# Interface mutations in a minibinder against a MarR family regulator

The target was a DNA-binding MarR family transcriptional regulator from Paenibacillaceae.

Target sequence: MPQYVDVREILQNVVRRFGLQQKDGAQGSGISVIQSHILYELHKRPNLSLNELADALCVEASTLSRQVQQLVEHELLSREPDPKDRRYVTLSLTSKGHEQQMAVAEAMEDYILSIFQYVPADKKSQVLESLQILNDAMGQSPHCCLPPL

Starting binder: SGKSPEERRVEILRFAGDLRQRLFELELREIKDPEVIQQLIASVEKVQAALPGFPFAERFLERLRKFLAS

In silico complex, binder last:
Amino acid sequence: MPQYVDVREILQNVVRRFGLQQKDGAQGSGISVIQSHILYELHKRPNLSLNELADALCVEASTLSRQVQQLVEHELLSREPDPKDRRYVTLSLTSKGHEQQMAVAEAMEDYILSIFQYVPADKKSQVLESLQILNDAMGQSPHCCLPPL
Amino acid sequence: SGKSPEERRVEILRFAGDLRQRLFELELREIKDPEVIQQLIASVEKVQAALPGFPFAERFLERLRKFLAS
Repeated sequence: MPQYVDVREILQNVVRRFGLQQKDGAQGSGISVIQSHILYELHKRPNLSLNELADALCVEASTLSRQVQQLVEHELLSREPDPKDRRYVTLSLTSKGHEQQMAVAEAMEDYILSIFQYVPADKKSQVLESLQILNDAMGQSPHCCLPPL
Repeated sequence: SGKSPEERRVEILRFAGDLRQRLFELELREIKDPEVIQQLIASVEKVQAALPGFPFAERFLERLRKFLAS
């Protein structure tokens, strides 16, 4: 007998459960969830413009601008001339920003590993591949990055 | 070289973050290749030498050893 799979319910639960842990990890580090996402994105890709960062995070540039300004005021980010064209300004992590990002990453990694210990060892790669496939499909959809209902 | 102490510190911290991400990916997949893990240990020891007193390195080495032993 085929097992019933309620995809909508599964996705809603995954988002809800992961969102709660992101909030907890960010609060433990003294920053907001969106601020933690900004730090992580700039760790992965330094020297992003505000618009590039907003596109990567699927948020409005005006919302992101306020959060970036707070992070600059707290010395976690700096505004730098673009290495490819010094007329433009890009964002990068400071040393303090990298240290804060590592603290948040440690908390999030501990959470994700605590979940994956319950995934059978021979299924871990399959789960990770399936997550990547779904994420790629969501990114290619014409509905990508629209506000949630 | 021509880099300021802050620029050099940022470079080392970025490298340390990349090492953490790589270990995390191995842990998720249960990949315990001793040669790869020894290369990560050596890289963390270089970070520790370059940033004395940075607590990240001790925690990272403990995490690597726990992973290898598990």

All structures and binding effects described here were computed, and they would need to be confirmed by experiment.

## R9->F + V10->A

R9->F + V10->A, in the binder's first helix, was predicted to be deleterious relative to the starting design. Binder R9 had rested against target S95 and formed a salt bridge with E99, whereas the uncharged phenylalanine kept only the S95 contact. The smaller A10 gave up valine's packing against target T94 and S95 and merely grazed H98. Either loss could have contributed, and the starting design remained the current lead.

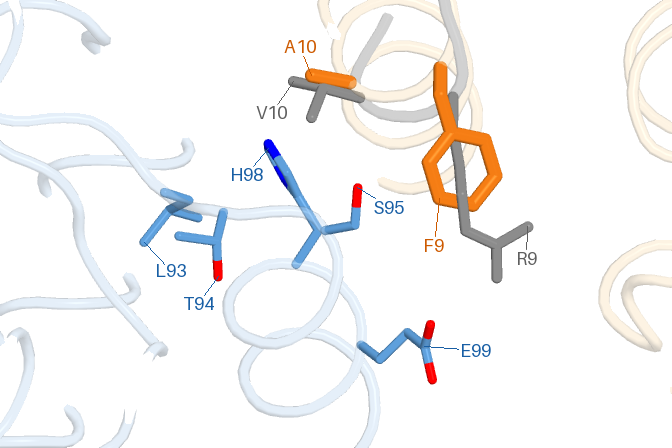
Binder mutations R9->F + V10->A beside target L93, T94, S95, H98 and E99, with old side chains in gray, new ones in orange and target residues in blue. Dashes in these pictures mark polar contacts in a single prediction; the text counts only contacts that most of the models share.

## V10->I + R29->Y

Computed binding was essentially unchanged by V10->I + R29->Y, at opposite ends of the first helix. Isoleucine covered target T94 and S95 as valine had, and tyrosine replaced arginine against target L128. Binder L28 gained a backbone hydrogen bond to target K124, while binder E6 lost its bond to the S95 backbone. The larger side chains appeared to reach no new surface, and neither was kept.

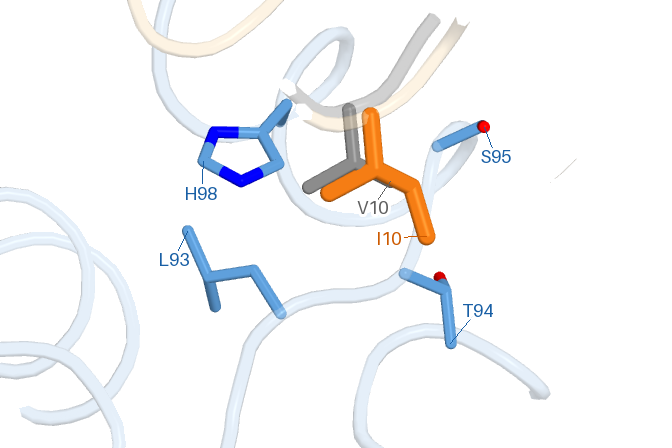
V10->I near target L93, T94, S95 and H98.

## G17->V + F24->L

G17->V + F24->L was predicted to destabilize the complex severely. Midway along the first helix, binder G17 had only skimmed target H43 and M102, and valine pressed against both. Leucine at position 24 retained target E109 and L113 but, unlike the aromatic ring, missed I112. Binder R63 also lost its salt bridge to target E109, although R59 gained one to target D110. Crowding at position 17 and poorer coverage at 24 were both plausible causes.

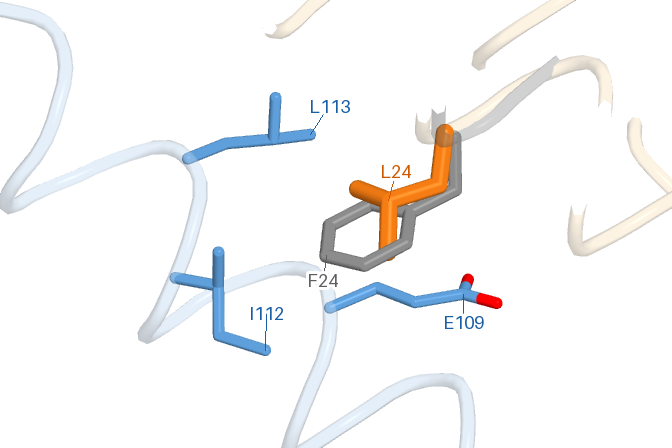
F24->L with target E109, I112 and L113.

## F24->Y + E30->Q

The F24->Y + E30->Q mutant was predicted to be neutral and was not adopted. Tyrosine preserved the ring's contacts with target E109, I112 and L113. In the loop after the first helix, glutamine removed the salt bridge from binder E30 to target K124 and left only a glancing contact. Unless the mutations offset each other, that charge pair contributed little.

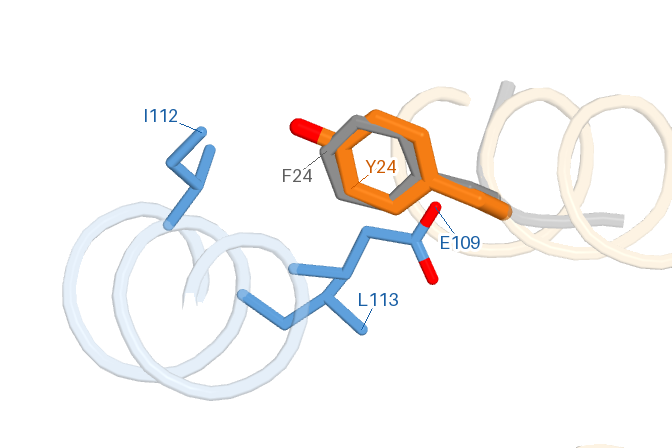
F24->Y against target E109, I112 and L113.

## R14->A + L28->V

With R14->A + L28->V, both in the first helix, computed binding went up. Binder R14 had hydrogen-bonded to the backbone of target H43 and K44 and lain against P46 and H98, while alanine only brushed H43 and H98. Valine at position 28 kept target F116 but lost leucine's packing with L113 and L128. Binder R20 shifted its packing from target E109 to M102.

These mostly reduced contacts did not explain the gain, though shorter side chains may have let the helix settle more comfortably. Both mutations were carried forward in the new current lead.

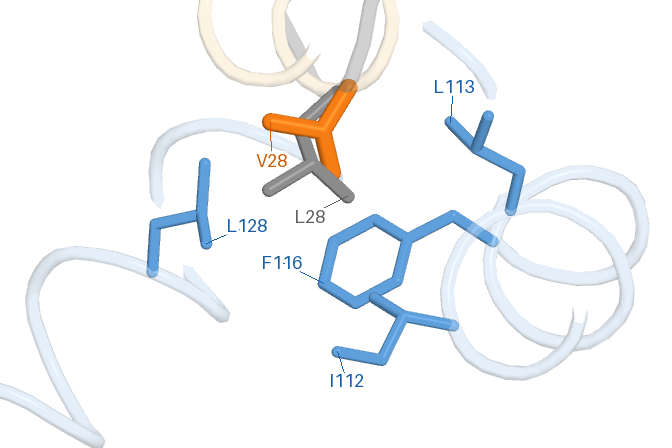
L28->V among target I112, L113, F116 and L128.

## R9->N + R59->Y

Computed binding fell below that of the current lead with R9->N + R59->Y. The short, neutral asparagine lost the salt bridge to target E99 and scarcely reached S95. In the binder's third helix, tyrosine exchanged the R59 salt bridge with target E106 for a hydrogen bond and packing with the same residue. Removing positive charge opposite this acidic face of the target may have caused the decline.

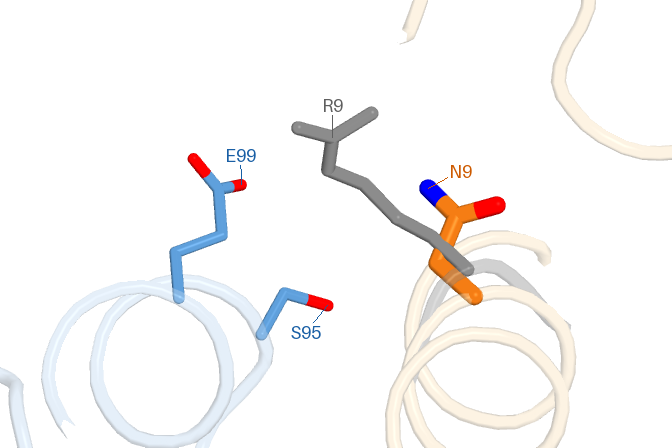
R9->N near target S95 and E99.

## R9->L + F56->E

R9->L + F56->E was predicted to destabilize the complex. Leucine maintained contact with target S95 but could not pair with E99. In the third helix, binder F56 had only a marginal contact with target M102, and glutamate made no lasting contact at all. Binder R20 left M102 and gained a salt bridge to target E106.

Every R9 replacement had lost the E99 salt bridge and fared worse, which suggested that the charge mattered, although each came with a second mutation.

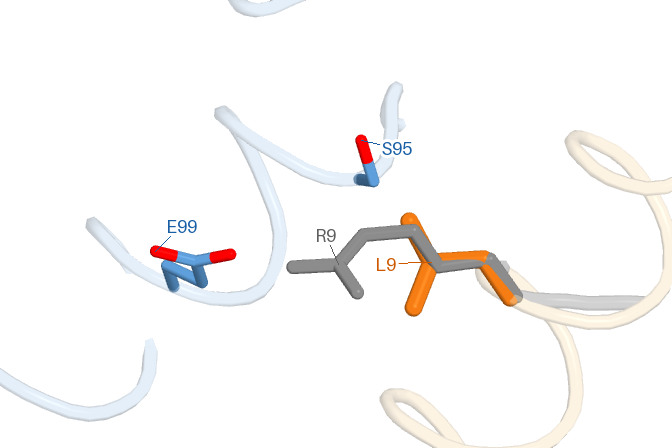
R9->L beside target S95 and E99.

## G17->P + F56->Y

A large drop in computed binding followed G17->P + F56->Y. Proline filled the space next to target H43 and M102, and tyrosine moved from the edge of M102 onto A103. Binder V10 lost target T94, and binder R20 lost M102. Proline lacks the amide hydrogen needed for regular helical bonding and may have distorted the first helix. Since the valine-containing mutant had also done very poorly, position 17 might simply have had little room for a side chain.

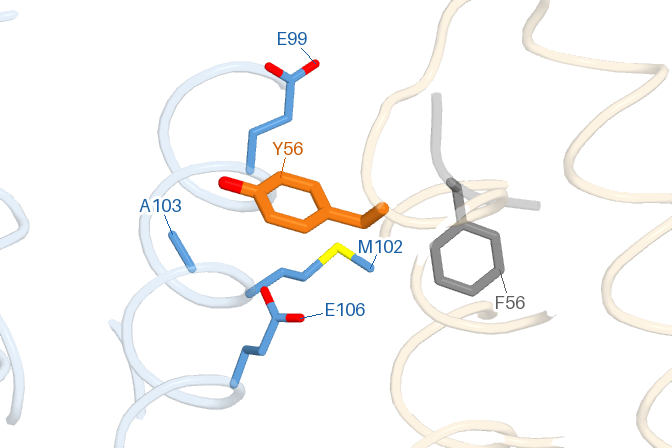
F56->Y with target E99, M102, A103 and E106.

## L13->A + E27->D

L13->A + E27->D, both in the first helix, was predicted to be strongly deleterious. Binder L13 had spanned target S95, H98 and E99, but alanine reached only H98. Aspartate at position 27 preserved glutamate's contact with target L113, and binder R63 lost its salt bridge to target E109. The lost leucine packing was the more apparent cause, though aspartate's low helix propensity could have added to it.

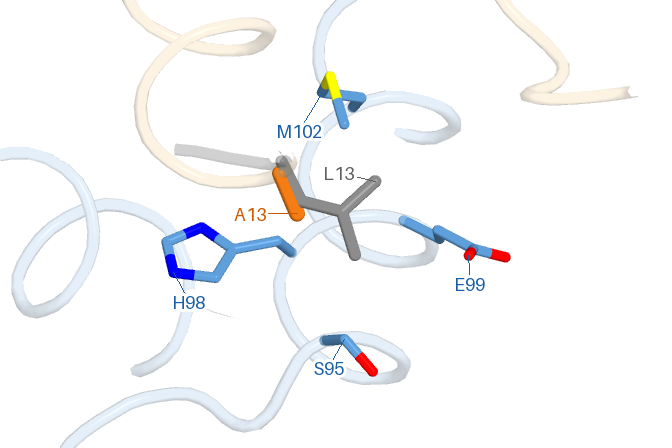
L13->A facing target S95, H98, E99 and M102.

## R20->H + F24->H

Computed binding went down with R20->H + F24->H, a turn apart on the first helix. Binder R20 had lain along target M102 and formed a salt bridge with E109. Histidine instead sat against A105 and E106 and hydrogen-bonded to E109. H24 kept phenylalanine's partners, but its more polar ring was probably a poorer match for target I112 and L113. Leaving M102 and losing the charge pair may also have mattered.

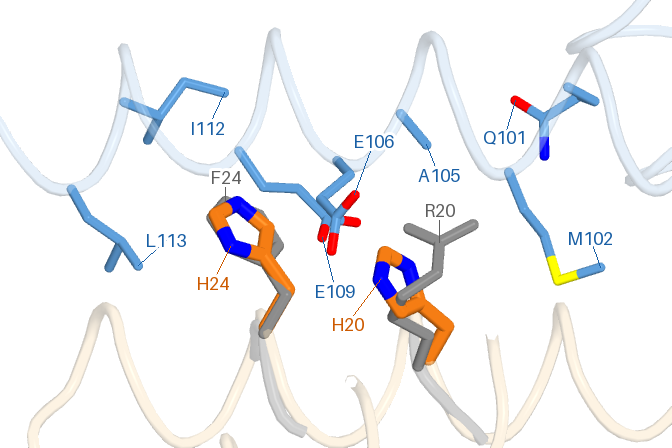
R20->H + F24->H along target Q101, M102, A105, E106, E109, I112 and L113.

## V10->A + R20->Q

V10->A + R20->Q was predicted to be beneficial. Valine's packing against target T94 and S95 gave way to backbone hydrogen bonding between binder A10 and target S95 and H98. Glutamine stayed against target M102, hydrogen-bonded to its backbone and replaced the E109 salt bridge with a hydrogen bond. Binder A16 also came into contact with M102.

The pattern suggested a closer fit of the first helix, with the glutamine amide linking separate turns of the target helix. V10->A had earlier appeared in a deleterious mutant with R9->F, so its own effect remained uncertain. This mutant became the current lead.

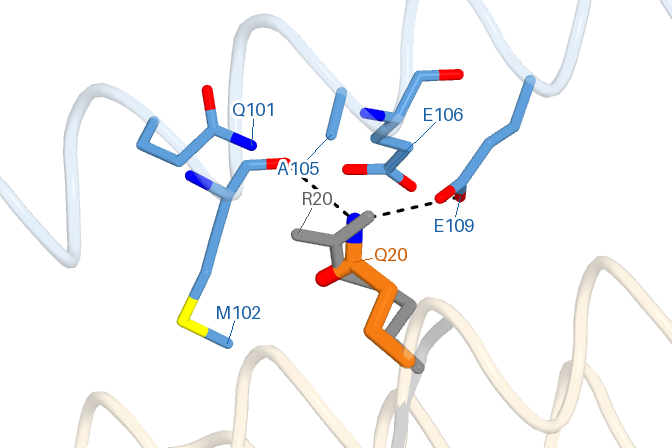
R20->Q beside target Q101, M102, A105, E106 and E109.

## Q20->L + F24->L

Relative to the new current lead, Q20->L + F24->L sharply lowered computed binding. Leucine at position 20 lay against target A105, E106 and E109, leaving M102 and forfeiting glutamine's hydrogen bonds. A nonpolar group was probably ill suited to these glutamates. L24 still touched target E109, I112 and L113, so its contacts revealed no defect, yet both mutants carrying it had suffered large predicted losses.

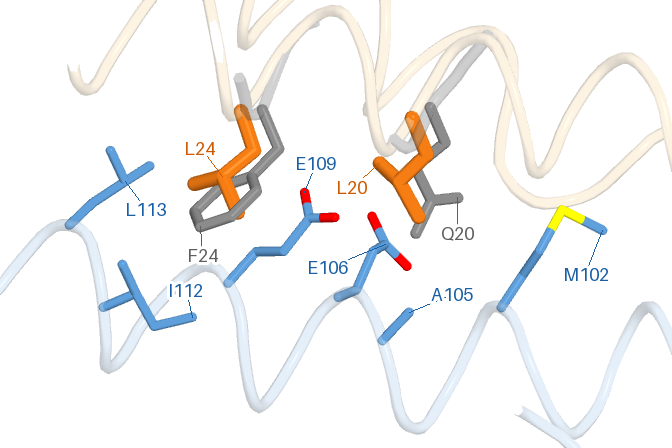
Q20->L + F24->L with target M102, A105, E106, E109, I112 and L113.

## E6->L + Q21->N

E6->L + Q21->N was predicted to be deleterious. Near the start of the first helix, binder E6 had hydrogen-bonded to the side chain and backbone of target S95, which leucine could not do. Binder Q21 had hydrogen-bonded to target Y40, whereas the shorter asparagine only grazed Y40 and E109. The decline was consistent with a need for both polarity and reach, but the mutations were not tested separately.

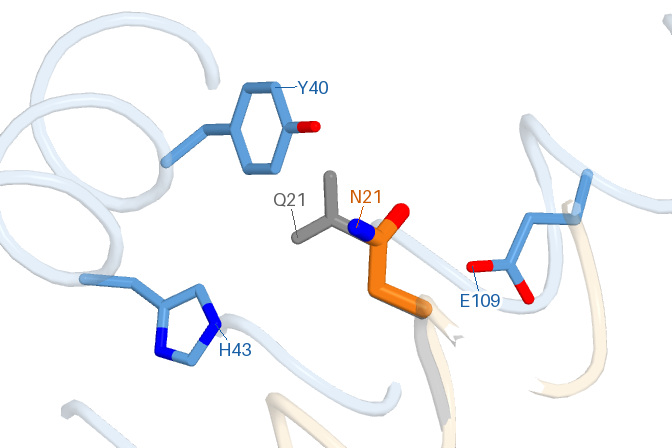
Q21->N near target Y40, H43 and E109.

## A16->E + E30->V

The A16->E + E30->V mutant was predicted to be highly destabilizing, though its placement on the target was too uncertain to assign new contacts. In the current lead, binder A16 nestled against target M102, and E30 paired with target K124. Because losing that salt bridge had been tolerated with glutamine, a bulky, charged glutamate beside M102 was the likelier problem. An effect of valine on the loop could not be excluded.

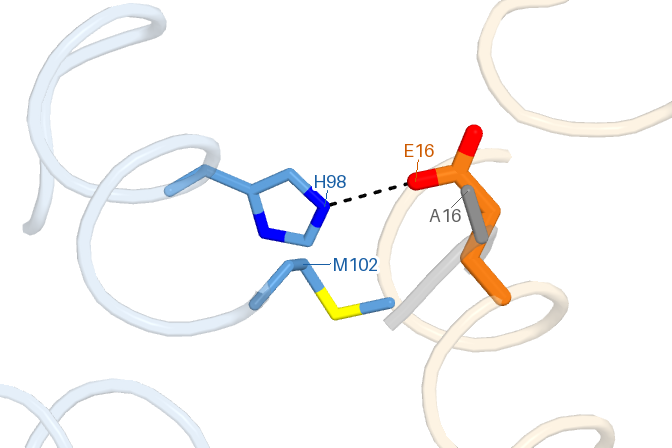
A16->E with target H98 and M102.

## E30->Q + R59->W

E30->Q + R59->W left computed binding about level, and the current lead was retained. Glutamine stayed against target K124 without a salt bridge. Tryptophan replaced the charge pair to target E106 with packing and a hydrogen bond, and binder Q20 gained packing with target E109. Neither salt bridge appeared essential. Tyrosine had engaged E106 similarly, which pointed tentatively to R9->N as the liability in that earlier mutant.

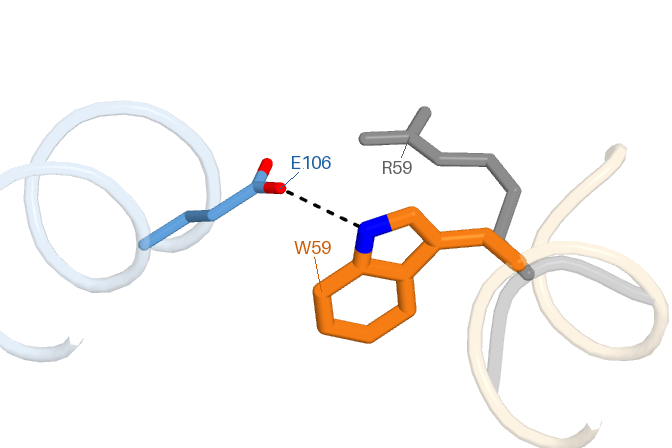
R59->W against target E106.

## L13->T + D18->Y

L13->T + D18->Y, both in the first helix, reduced computed binding. Threonine kept target S95 and H98 but lost E99, and tyrosine gave up the hydrogen bond from binder D18 to target H43. Hydrogen bonds from binder A10, Q20 and Q21 to target S95, E109 and Y40, respectively, also disappeared, despite some added packing. As with alanine, a smaller residue at position 13 may have supported the helix less well.

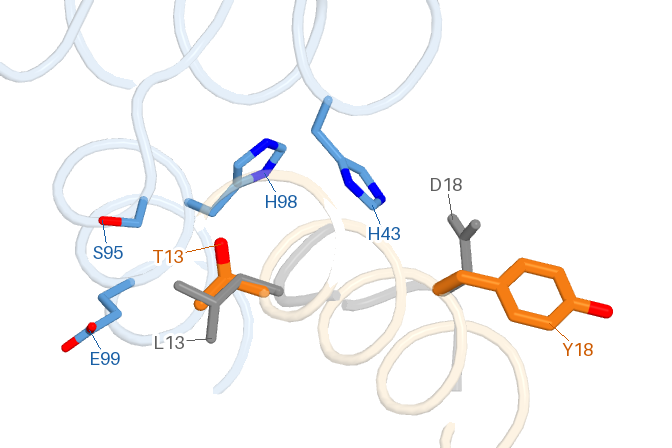
L13->T + D18->Y near target H43, S95, H98 and E99.

## The resulting design

The best design combined R14->A + L28->V with V10->A + R20->Q. Its computed binding was far above that of the starting design, and its interface was predicted with confidence.

Final binder: SGKSPEERRAEILAFAGDLQQRLFELEVREIKDPEVIQQLIASVEKVQAALPGFPFAERFLERLRKFLAS

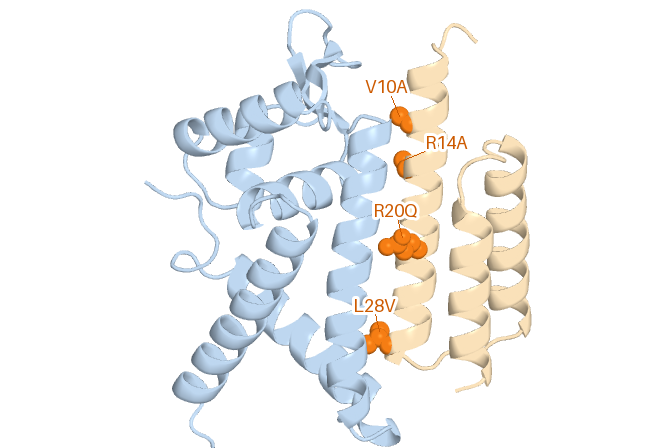
The whole final complex, with the target in pale blue, the binder in pale orange and side chains that differ from the start as orange spheres.

## What the predictions favored

The binder's first helix carried most of the interface, running along the target from S95 to F116. Because all mutations were paired, preferences at individual positions remained inferences.

The predictions favored leucine at binder position 13 against target S95, H98 and E99, and phenylalanine or tyrosine at 24 against E109, I112 and L113. They favored small residues nearby, with alanine at 10, 14 and 16, glycine at 17, and valine at 28 against target F116 and L128.

Polar positions appeared to need matched length and chemistry: binder E6 for target S95, R9 for E99, D18 for H43, Q21 for Y40, and Q20 for the M102 backbone and E109. Binder R59 and R63 paired with target E106 and E109, although position 59 tolerated tryptophan, and position 30 tolerated glutamine.

The changes to avoid, on these predictions, were adding bulk at 16 or 17, shrinking L13, placing leucine or histidine at 20 or 24, removing the charge at 9, and giving up the hydrogen bonds at 6, 18 or 21.